The target is a bacterial stress responsive alpha-beta barrel protein, possibly a single domain of a longer chain. The site is a helical stretch of its surface together with the loop and strand that follow.

Target sequence: MHSNTHKLLHMVYFWLKEEHTEHDKAQLIEGLQGLADIDLIKAIHIGVPASTLERDVIDSSYQVSLVLQFDNTEDQDAYQIHPTHLAFVDKCKHLWQRVKVCDSISAL

The starting design is a 76-residue helical minibinder: MSEEEEEEAKELREEIKKVLEEMIKITEDEKMREQLEYAMRLIEDMDDVDYLKAWLPALRRILRRLKKKKKKKEKS

Co-folded model of the target and the binder:
């Protein structure tokens, strides 16, 4: 497999602080929407836990999710130091208490 | 934040700072240098250990690419 021909998914799950409000959640979502202006990002999905069948294997404890698609690892690395991303972190990092990141490359 | 998490974050911030400082020193791209200097200021008060752990490998990959570019340019 060649990394240049396979997409990378940058998947992030945010747990907000225990005392958070709906306003805090909206602020995070608004901040995430601003990331769409970064031309390295080929696709963006901002979500909340879905109302699907309750199963032990489903972790719905996060408040907000973000999935970004990049063309390769180089673009994902560049995104990490992109000024728009840094500004998002600076503005919004006080809102969350935990972040989980999963980076995956296309297997096919 | 626990005392153990606070100490781990401090250690991670110091490692990230070292990588950023080296990147700032060797990059010839002024726009990149400005971005890295902004990153330096941002990291000084970052407390999220999981974020710091995710960030450090990405920075090290960028640094390796910069060193590779500099070595290739020195041979030409």
């Amino acid at each position: 497999m060649h990394s240049n021909t396979h997409k990378l998914l940058h998947m992030v799950y945010f747990w907000l602080k225990e005392e958070h409000t709906e306003h805090d959640k909206a602020q995070l979502i608004e901040g995430l929407q601003g990331l769409a202006d970064i031309d390295l990002i080929k696709a963006i999905h901002i979500g909340v836990p879905a109302s699907t069948l309750e199963r032990d294997v489903i972790d719905s404890s996060y408040q907000v999710s973000l999935v970004l698609q990049f063309d390769n690892t180089e673009d994902q690395d560049a995104y990490q130091i992109h000024p728009t991303h840094l500004a998002f972190v600076d503005k919004c990092k006080h809102l969350w208490q935990r972040v989980k990141v999963c980076d995956s490359i296309s297997a096919l | 934040m626990s005392e153990e998490e606070e100490e781990e974050a401090k250690e991670l911030r110091e490692e990230i700072k070292k990588v950023l400082e080296e990147m700032i020193k060797i990059t010839e791209d002024e726009k990149m240098r400005e971005q890295l200097e902004y990153a330096m200021r941002l990291i000084e008060d970052m407390d999220d250990v999981d974020y710091l752990k995710a960030w450090l490998p990405a920075l090290r990959r960028i640094l390796r690419r910069l060193k590779k570019k500099k070595k290739k340019k020195e041979k030409s």

On the target, the site runs through the helical region from T73 to K93, the loop residue W96, and the strand from Q97 to V101. The binder faces it with helix 2, helix 3 and the loop joining them. Every structure and binding outcome here is a computational estimate, and none has been measured. Each candidate carries one swap in the binder and is compared with the baseline, the best design so far, which at first is the starting design.

The first candidate is D48V, and computed binding goes up by a large margin. In the binder's connecting loop, aspartate makes a hydrogen bond to target W96, whereas valine rests against that residue. A branched hydrocarbon probably suits the broad tryptophan ring better than a carboxylate, which is costly to remove from water. Other contacts appear too and may share in the gain: binder Q35 and D50 hydrogen bond to the backbone of target I81 and V99, respectively, and binder A58 meets target Q80. D48V enters the baseline.

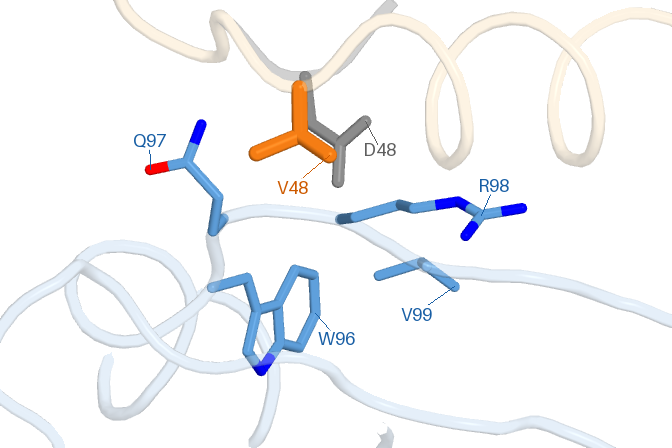
D48V beside target W96, Q97, R98 and V99, with the old side chain in gray, the new one in orange and target residues in blue. These views use one predicted model apiece and draw its polar contacts as dashes; only those that persist from model to model count as bonds in the text.

Next comes R61Q, which is predicted to weaken binding. The arginine, on helix 3, lies along target T73 and D77 and forms a salt bridge with D77. Glutamine still touches D77 but is shorter and neutral, so the charge pairing and the T73 contact disappear, a likely cause of the decline. Binder A54 also leaves target V101.

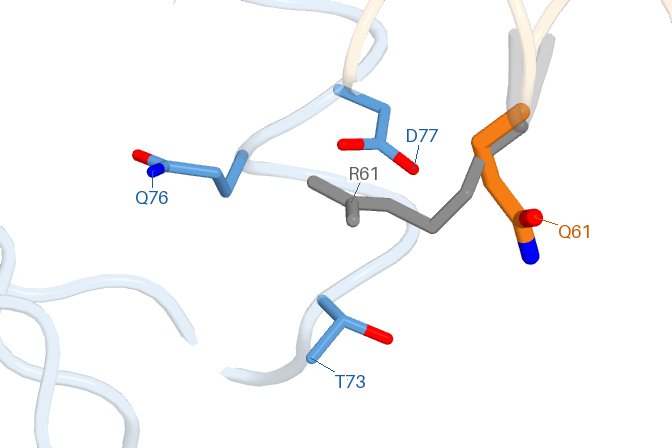
R61Q with target T73, Q76 and D77.

With R61E, computed binding goes down sharply. Glutamate puts a negative charge close to target D77, where arginine supplies a positive one, and binder A54 again loses target V101. Replacing attraction with repulsion plausibly explains why this costs more than glutamine does.

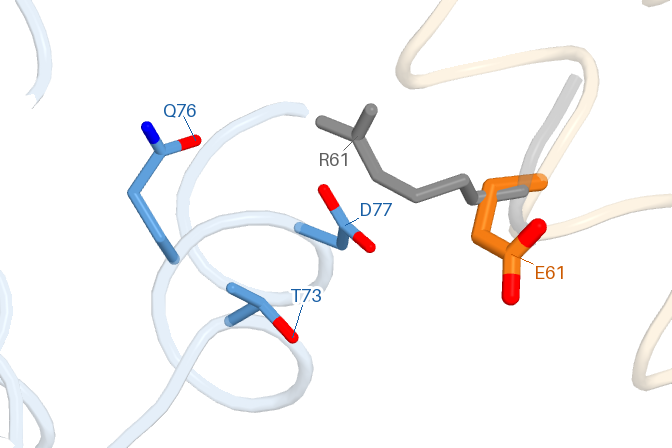
R61E with target T73, Q76 and D77.

On helix 2, L36R is predicted to weaken binding. Leucine makes a nonpolar contact with target I81, which arginine only grazes. Binder Q35 also loses its hydrogen bond to the I81 backbone, and binder Y38 comes away from target A87. An isoleucine offers nothing to a charged group, so it seems better served by a hydrophobic neighbor.

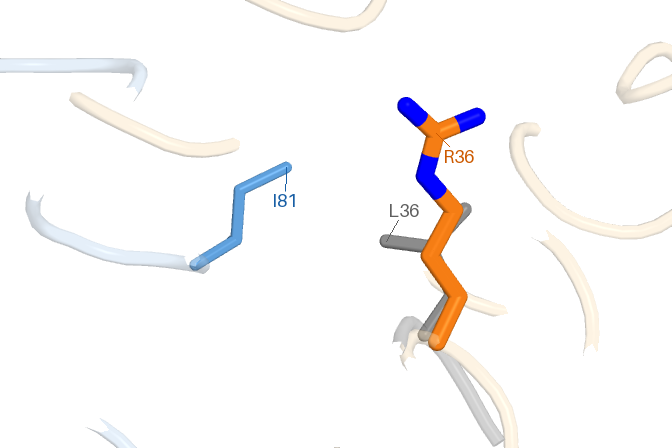
L36R with target I81.

Y51N leaves computed binding about level. This helix 3 tyrosine touches target V89 and W96. Asparagine gives up V89 but stays against W96 and hydrogen bonds to it. Elsewhere, binder W55 gains a hydrogen bond to target Q80, while binder A54 loses target V101. The gains and losses may simply cancel, and the baseline keeps its tyrosine.

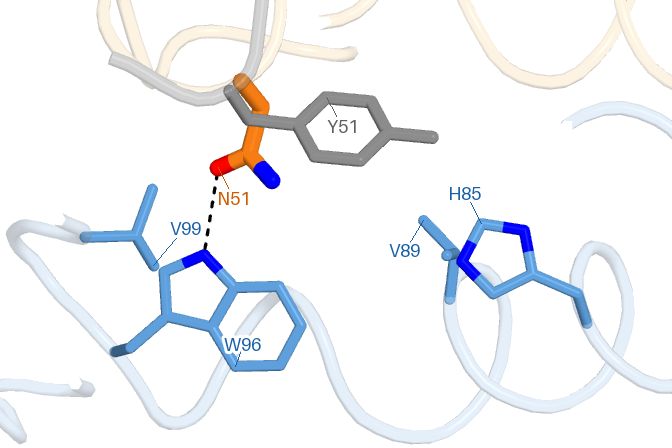
Y51N amid target H85, V89, W96 and V99.

For L42E, computed binding goes down steeply. From helix 2, leucine reaches target L86, V89 and D90. Glutamate retains only D90, bringing like charges together, and binder Y38 loses both its contact with target A87 and its hydrogen bond to D90. The swap probably pays twice, by uncovering a hydrophobic patch and by crowding an acid.

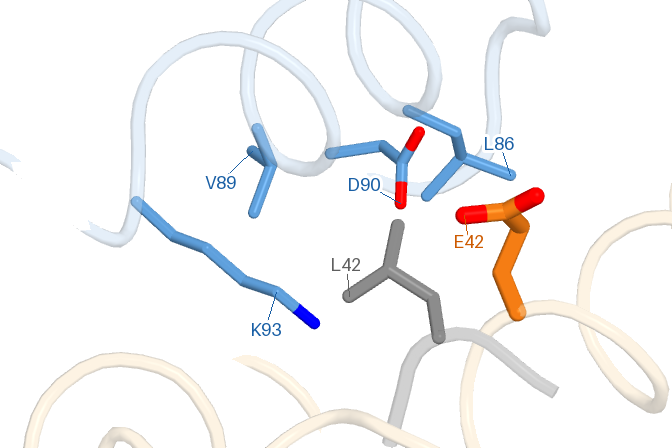
L42E with target L86, V89, D90 and K93.

The swap D50W is predicted to weaken binding greatly. Near the start of helix 3, aspartate sits against target V99 and hydrogen bonds to its backbone. Tryptophan loses that bond and hardly reaches V99. Binder L36, L42 and Y51 also part from target I81, V89 and W96, respectively. Such scattered losses suggest that trading a small polar anchor for a bulky ring unsettles the whole fit.

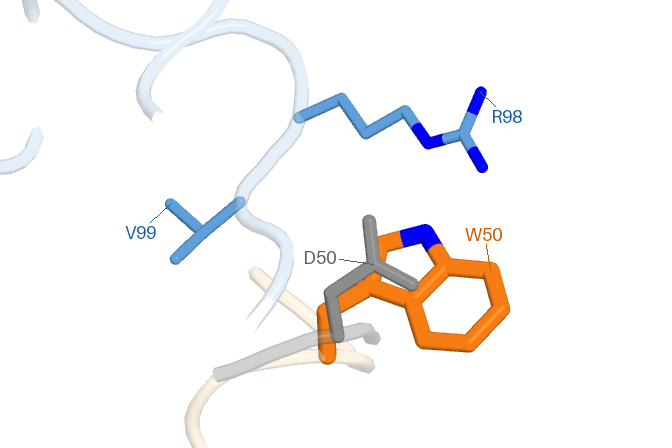
D50W beside target R98 and V99.

L42K sends computed binding far down. The prediction yields no reliable bound arrangement, so there are no lysine contacts to compare with those leucine makes to target L86, V89 and D90. A positive charge might seem a natural partner for D90, yet both charges fare badly here. The likely common cause is the loss of a hydrophobic side chain over L86 and V89.

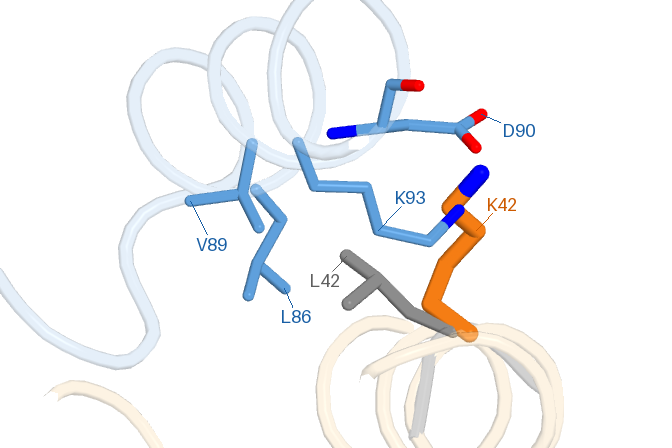
L42K, laid onto the baseline's pose, with target L86, V89, D90 and K93.

With D45F, computed binding is essentially unchanged. Aspartate, at the end of helix 2, forms a salt bridge with target K93, while phenylalanine merely brushes the lysine. The bridge appears dispensable, perhaps because water competes well for surface charges. The swap is not carried forward.

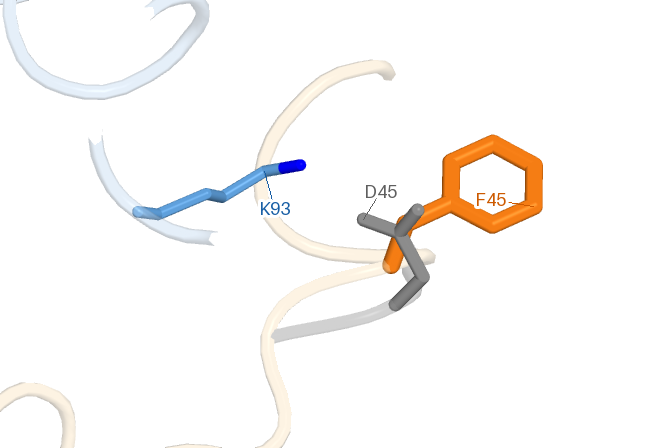
D45F beside target K93.

At the same position, D45E is predicted to weaken binding. Glutamate keeps the charge but loses the salt bridge and scarcely meets target K93, although binder W55 gains a hydrogen bond to target Q80. Since phenylalanine gives up the same bridge at no evident cost, the contacts do not explain this drop. A chemically conservative swap need not be a harmless one.

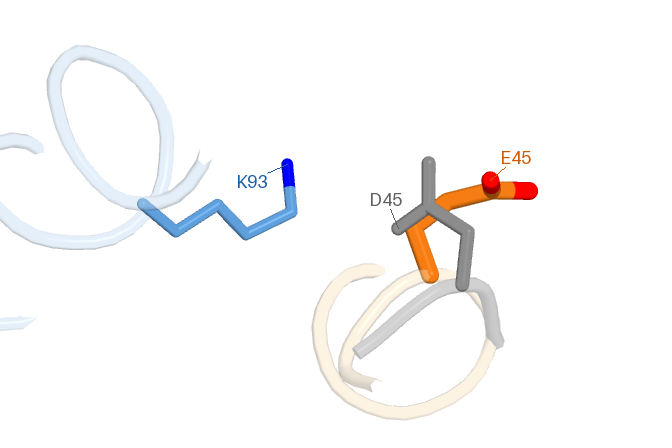
D45E beside target K93.

Y38R makes no clear difference to computed binding. The helix 2 tyrosine lies over target L86, A87 and D90 and hydrogen bonds to D90. Arginine keeps L86 and A87, presumably using its hydrocarbon stem, but does not engage D90. Covering the nonpolar pair may be what counts here. The baseline stays as it is.

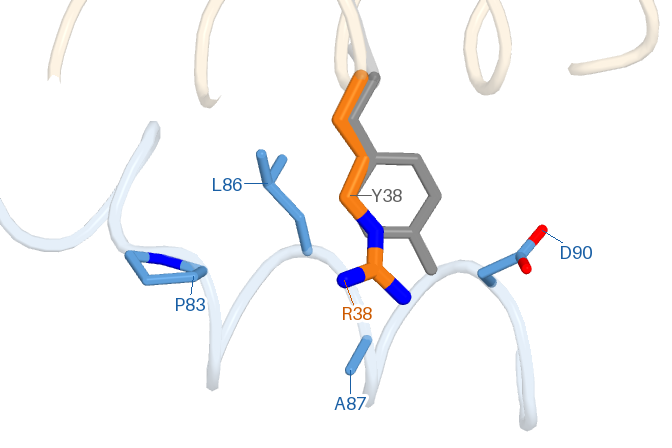
Y38R with target P83, L86, A87 and D90.

When the swap is R61L, computed binding goes down heavily. Leucine has only a glancing contact with target D77, in place of arginine's salt bridge and its reach to T73. Binder A58 and I62 also lose target Q80 and I81, respectively. Polar, acidic and hydrophobic replacements all fall short, which suggests that this spot calls for a long, positively charged side chain.

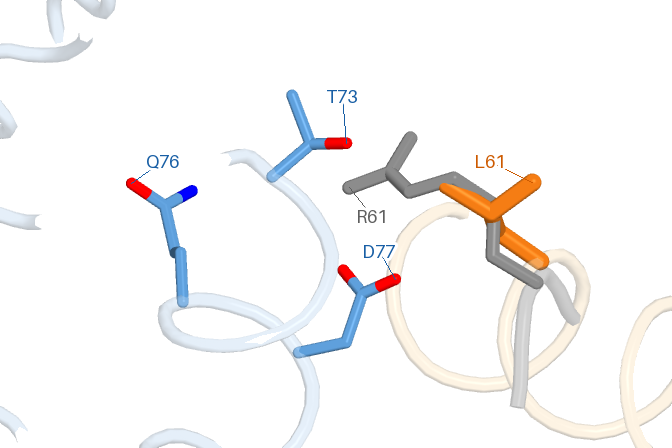
R61L with target T73, Q76 and D77.

Back in the loop, V48A is predicted to weaken binding. Valine sits against target W96, whereas alanine's lone methyl group is almost out of reach. Taken with the earlier gain over aspartate, this suggests that the position needs enough nonpolar bulk to meet the tryptophan, beyond simply lacking a charge.

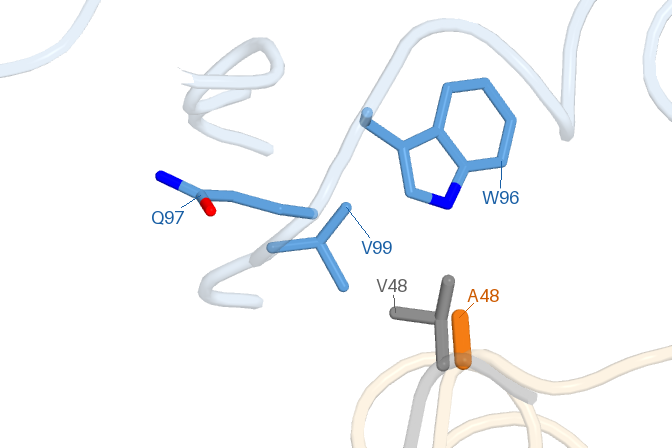
V48A with target W96, Q97 and V99.

Computed binding goes down with Y51M. Methionine keeps tyrosine's contact with target V89 but drops W96. Binder V48 picks up target Q97, binder A54 loses target V101, and binder W55 exchanges its hydrogen bond to the backbone of target Q80 for another with the same residue. The tolerated asparagine also loses the V101 contact but holds W96, so W96 looks like the more important partner for position 51.

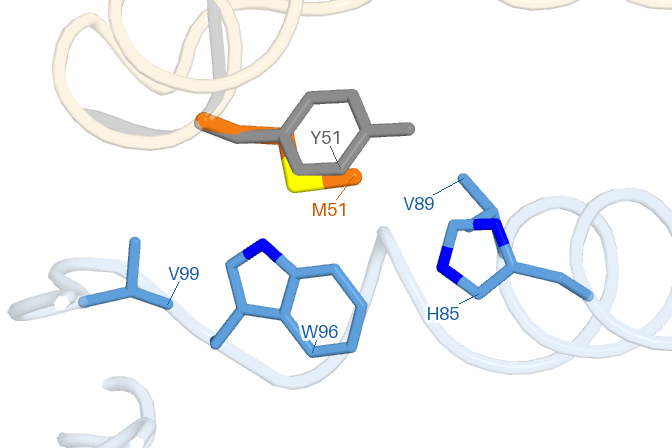
Y51M amid target H85, V89, W96 and V99.

For D50E, computed binding holds roughly steady. Glutamate stays against target V99 but trades the backbone hydrogen bond for a salt bridge with target R98, and binder V48 gains a contact with V99. Unlike tryptophan, either acid finds a polar partner on this strand, which may be why both fit. The baseline retains aspartate.

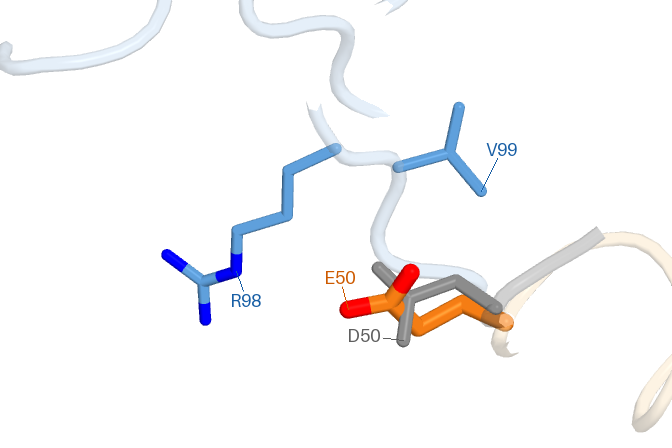
D50E beside target R98 and V99.

The candidate Q35N is predicted to strengthen binding. On helix 2, glutamine touches target P83 and hydrogen bonds to the backbone of target I81. Asparagine, one methylene shorter, keeps P83 and loses the bond. A shorter side chain might give up less freedom on binding, but the contacts themselves do not account for the gain. Q35N joins D48V in the baseline.

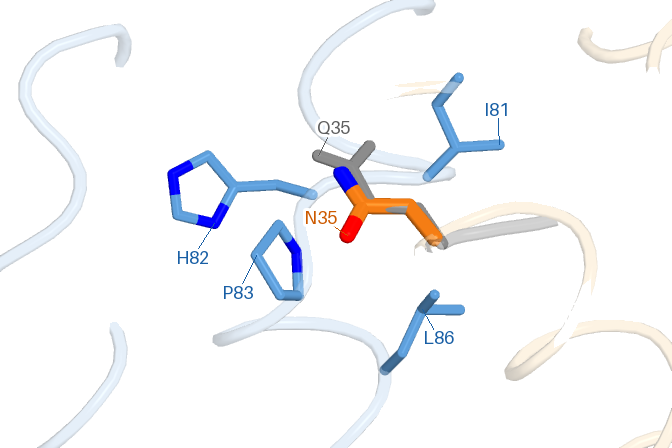
Q35N with target I81, H82, P83 and L86.

M1H leaves computed binding much as it was. Neither methionine nor histidine makes a lasting contact with the target from the binder's N terminus, so little effect is expected. The swap is not kept.

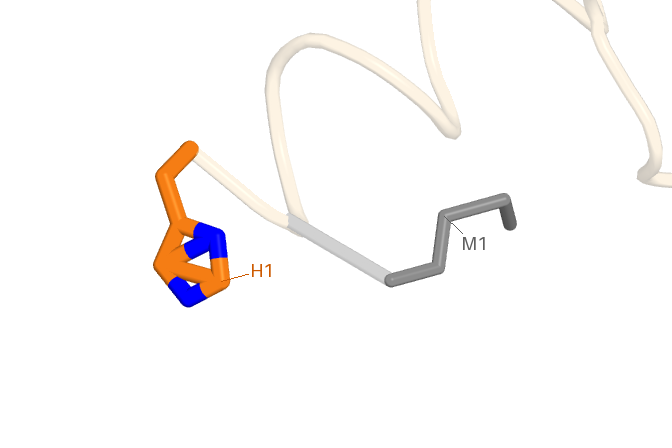
M1H, with the old binder laid onto the new pose and no target residue near enough to draw.

With A58S, computed binding shows no real change. Alanine, on helix 3, touches target Q80. Serine keeps that contact, reaches target D77, and hydrogen bonds to Q76 and D77. New hydrogen bonds often just replace those a hydroxyl would make with water, which could explain the flat result. Alanine stays in the baseline.

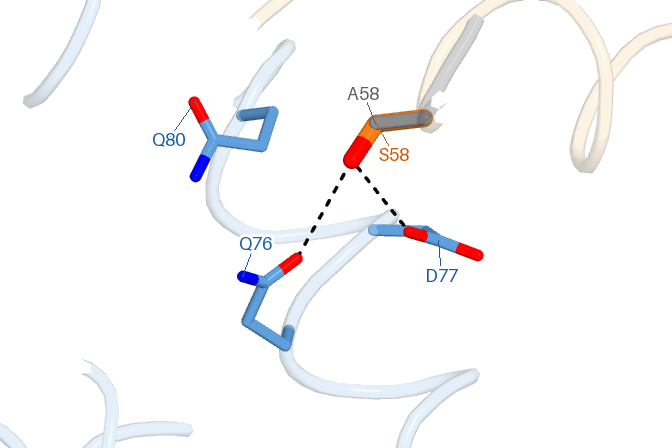
A58S with target Q76, D77 and Q80.

A58P also leaves computed binding about the same. Proline preserves alanine's contact with target Q80 and adds D77. Although proline usually strains a helix, no net penalty shows in this prediction, and the position seems to accept various compact side chains. The swap is not adopted.

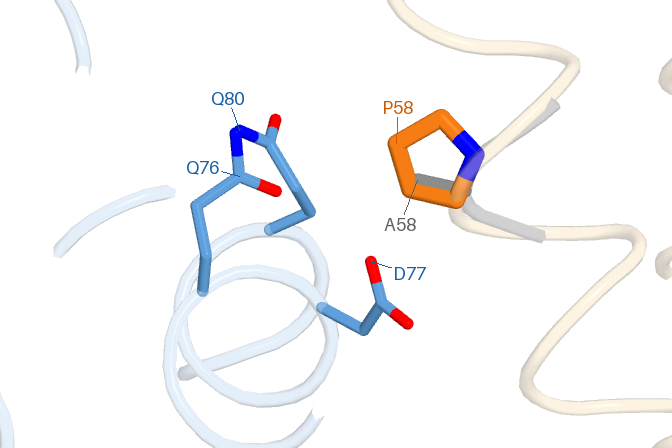
A58P with target Q76, D77 and Q80.

The best design overall is Q35N+D48V. Its modelled interface is a confident one, and its computed binding is far above that of the starting design.

Final sequence: MSEEEEEEAKELREEIKKVLEEMIKITEDEKMRENLEYAMRLIEDMDVVDYLKAWLPALRRILRRLKKKKKKKEKS

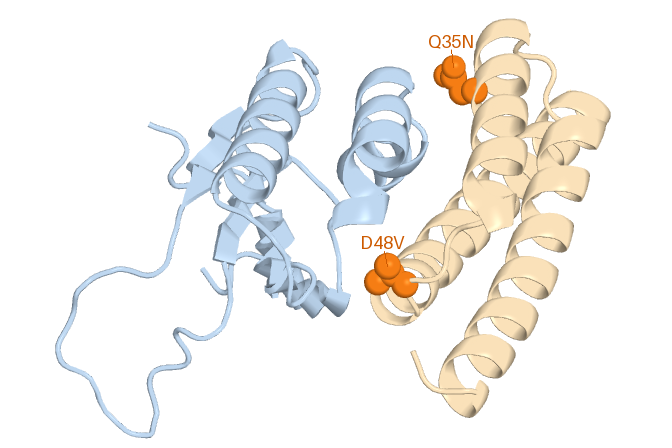
The final complex, with the target in pale blue, the binder in pale orange and the side chains changed by Q35N+D48V as orange spheres.

For this target, the predictions favor a hydrophobic center flanked by well-placed polar groups. Binder position 42 wants a nonpolar side chain such as leucine over target L86 and V89, position 36 wants one against target I81, and position 48 wants one with valine's bulk against target W96. Position 51 does best when it also reaches W96, as tyrosine and asparagine do. At one flank, binder R61 pairs with target D77. At the other, an acid at binder position 50 engages the backbone of target V99 or the charge of R98. Asparagine is favored over glutamine at binder position 35, beside target P83. Binder A39, W55, I62 and R65 also line the modelled interface, but no swap tests their importance.

The predictions argue against either charge at binder position 42, arginine at 36, aspartate or alanine at 48, a bulky ring at 50, methionine at 51 and giving up the arginine at 61. There is more latitude at 38 and 58, and at 45, where phenylalanine is tolerated although glutamate is not favored. Extra hydrogen bonds alone do not reliably raise computed binding, while the largest predicted gain comes from placing a nonpolar side chain against the target's W96.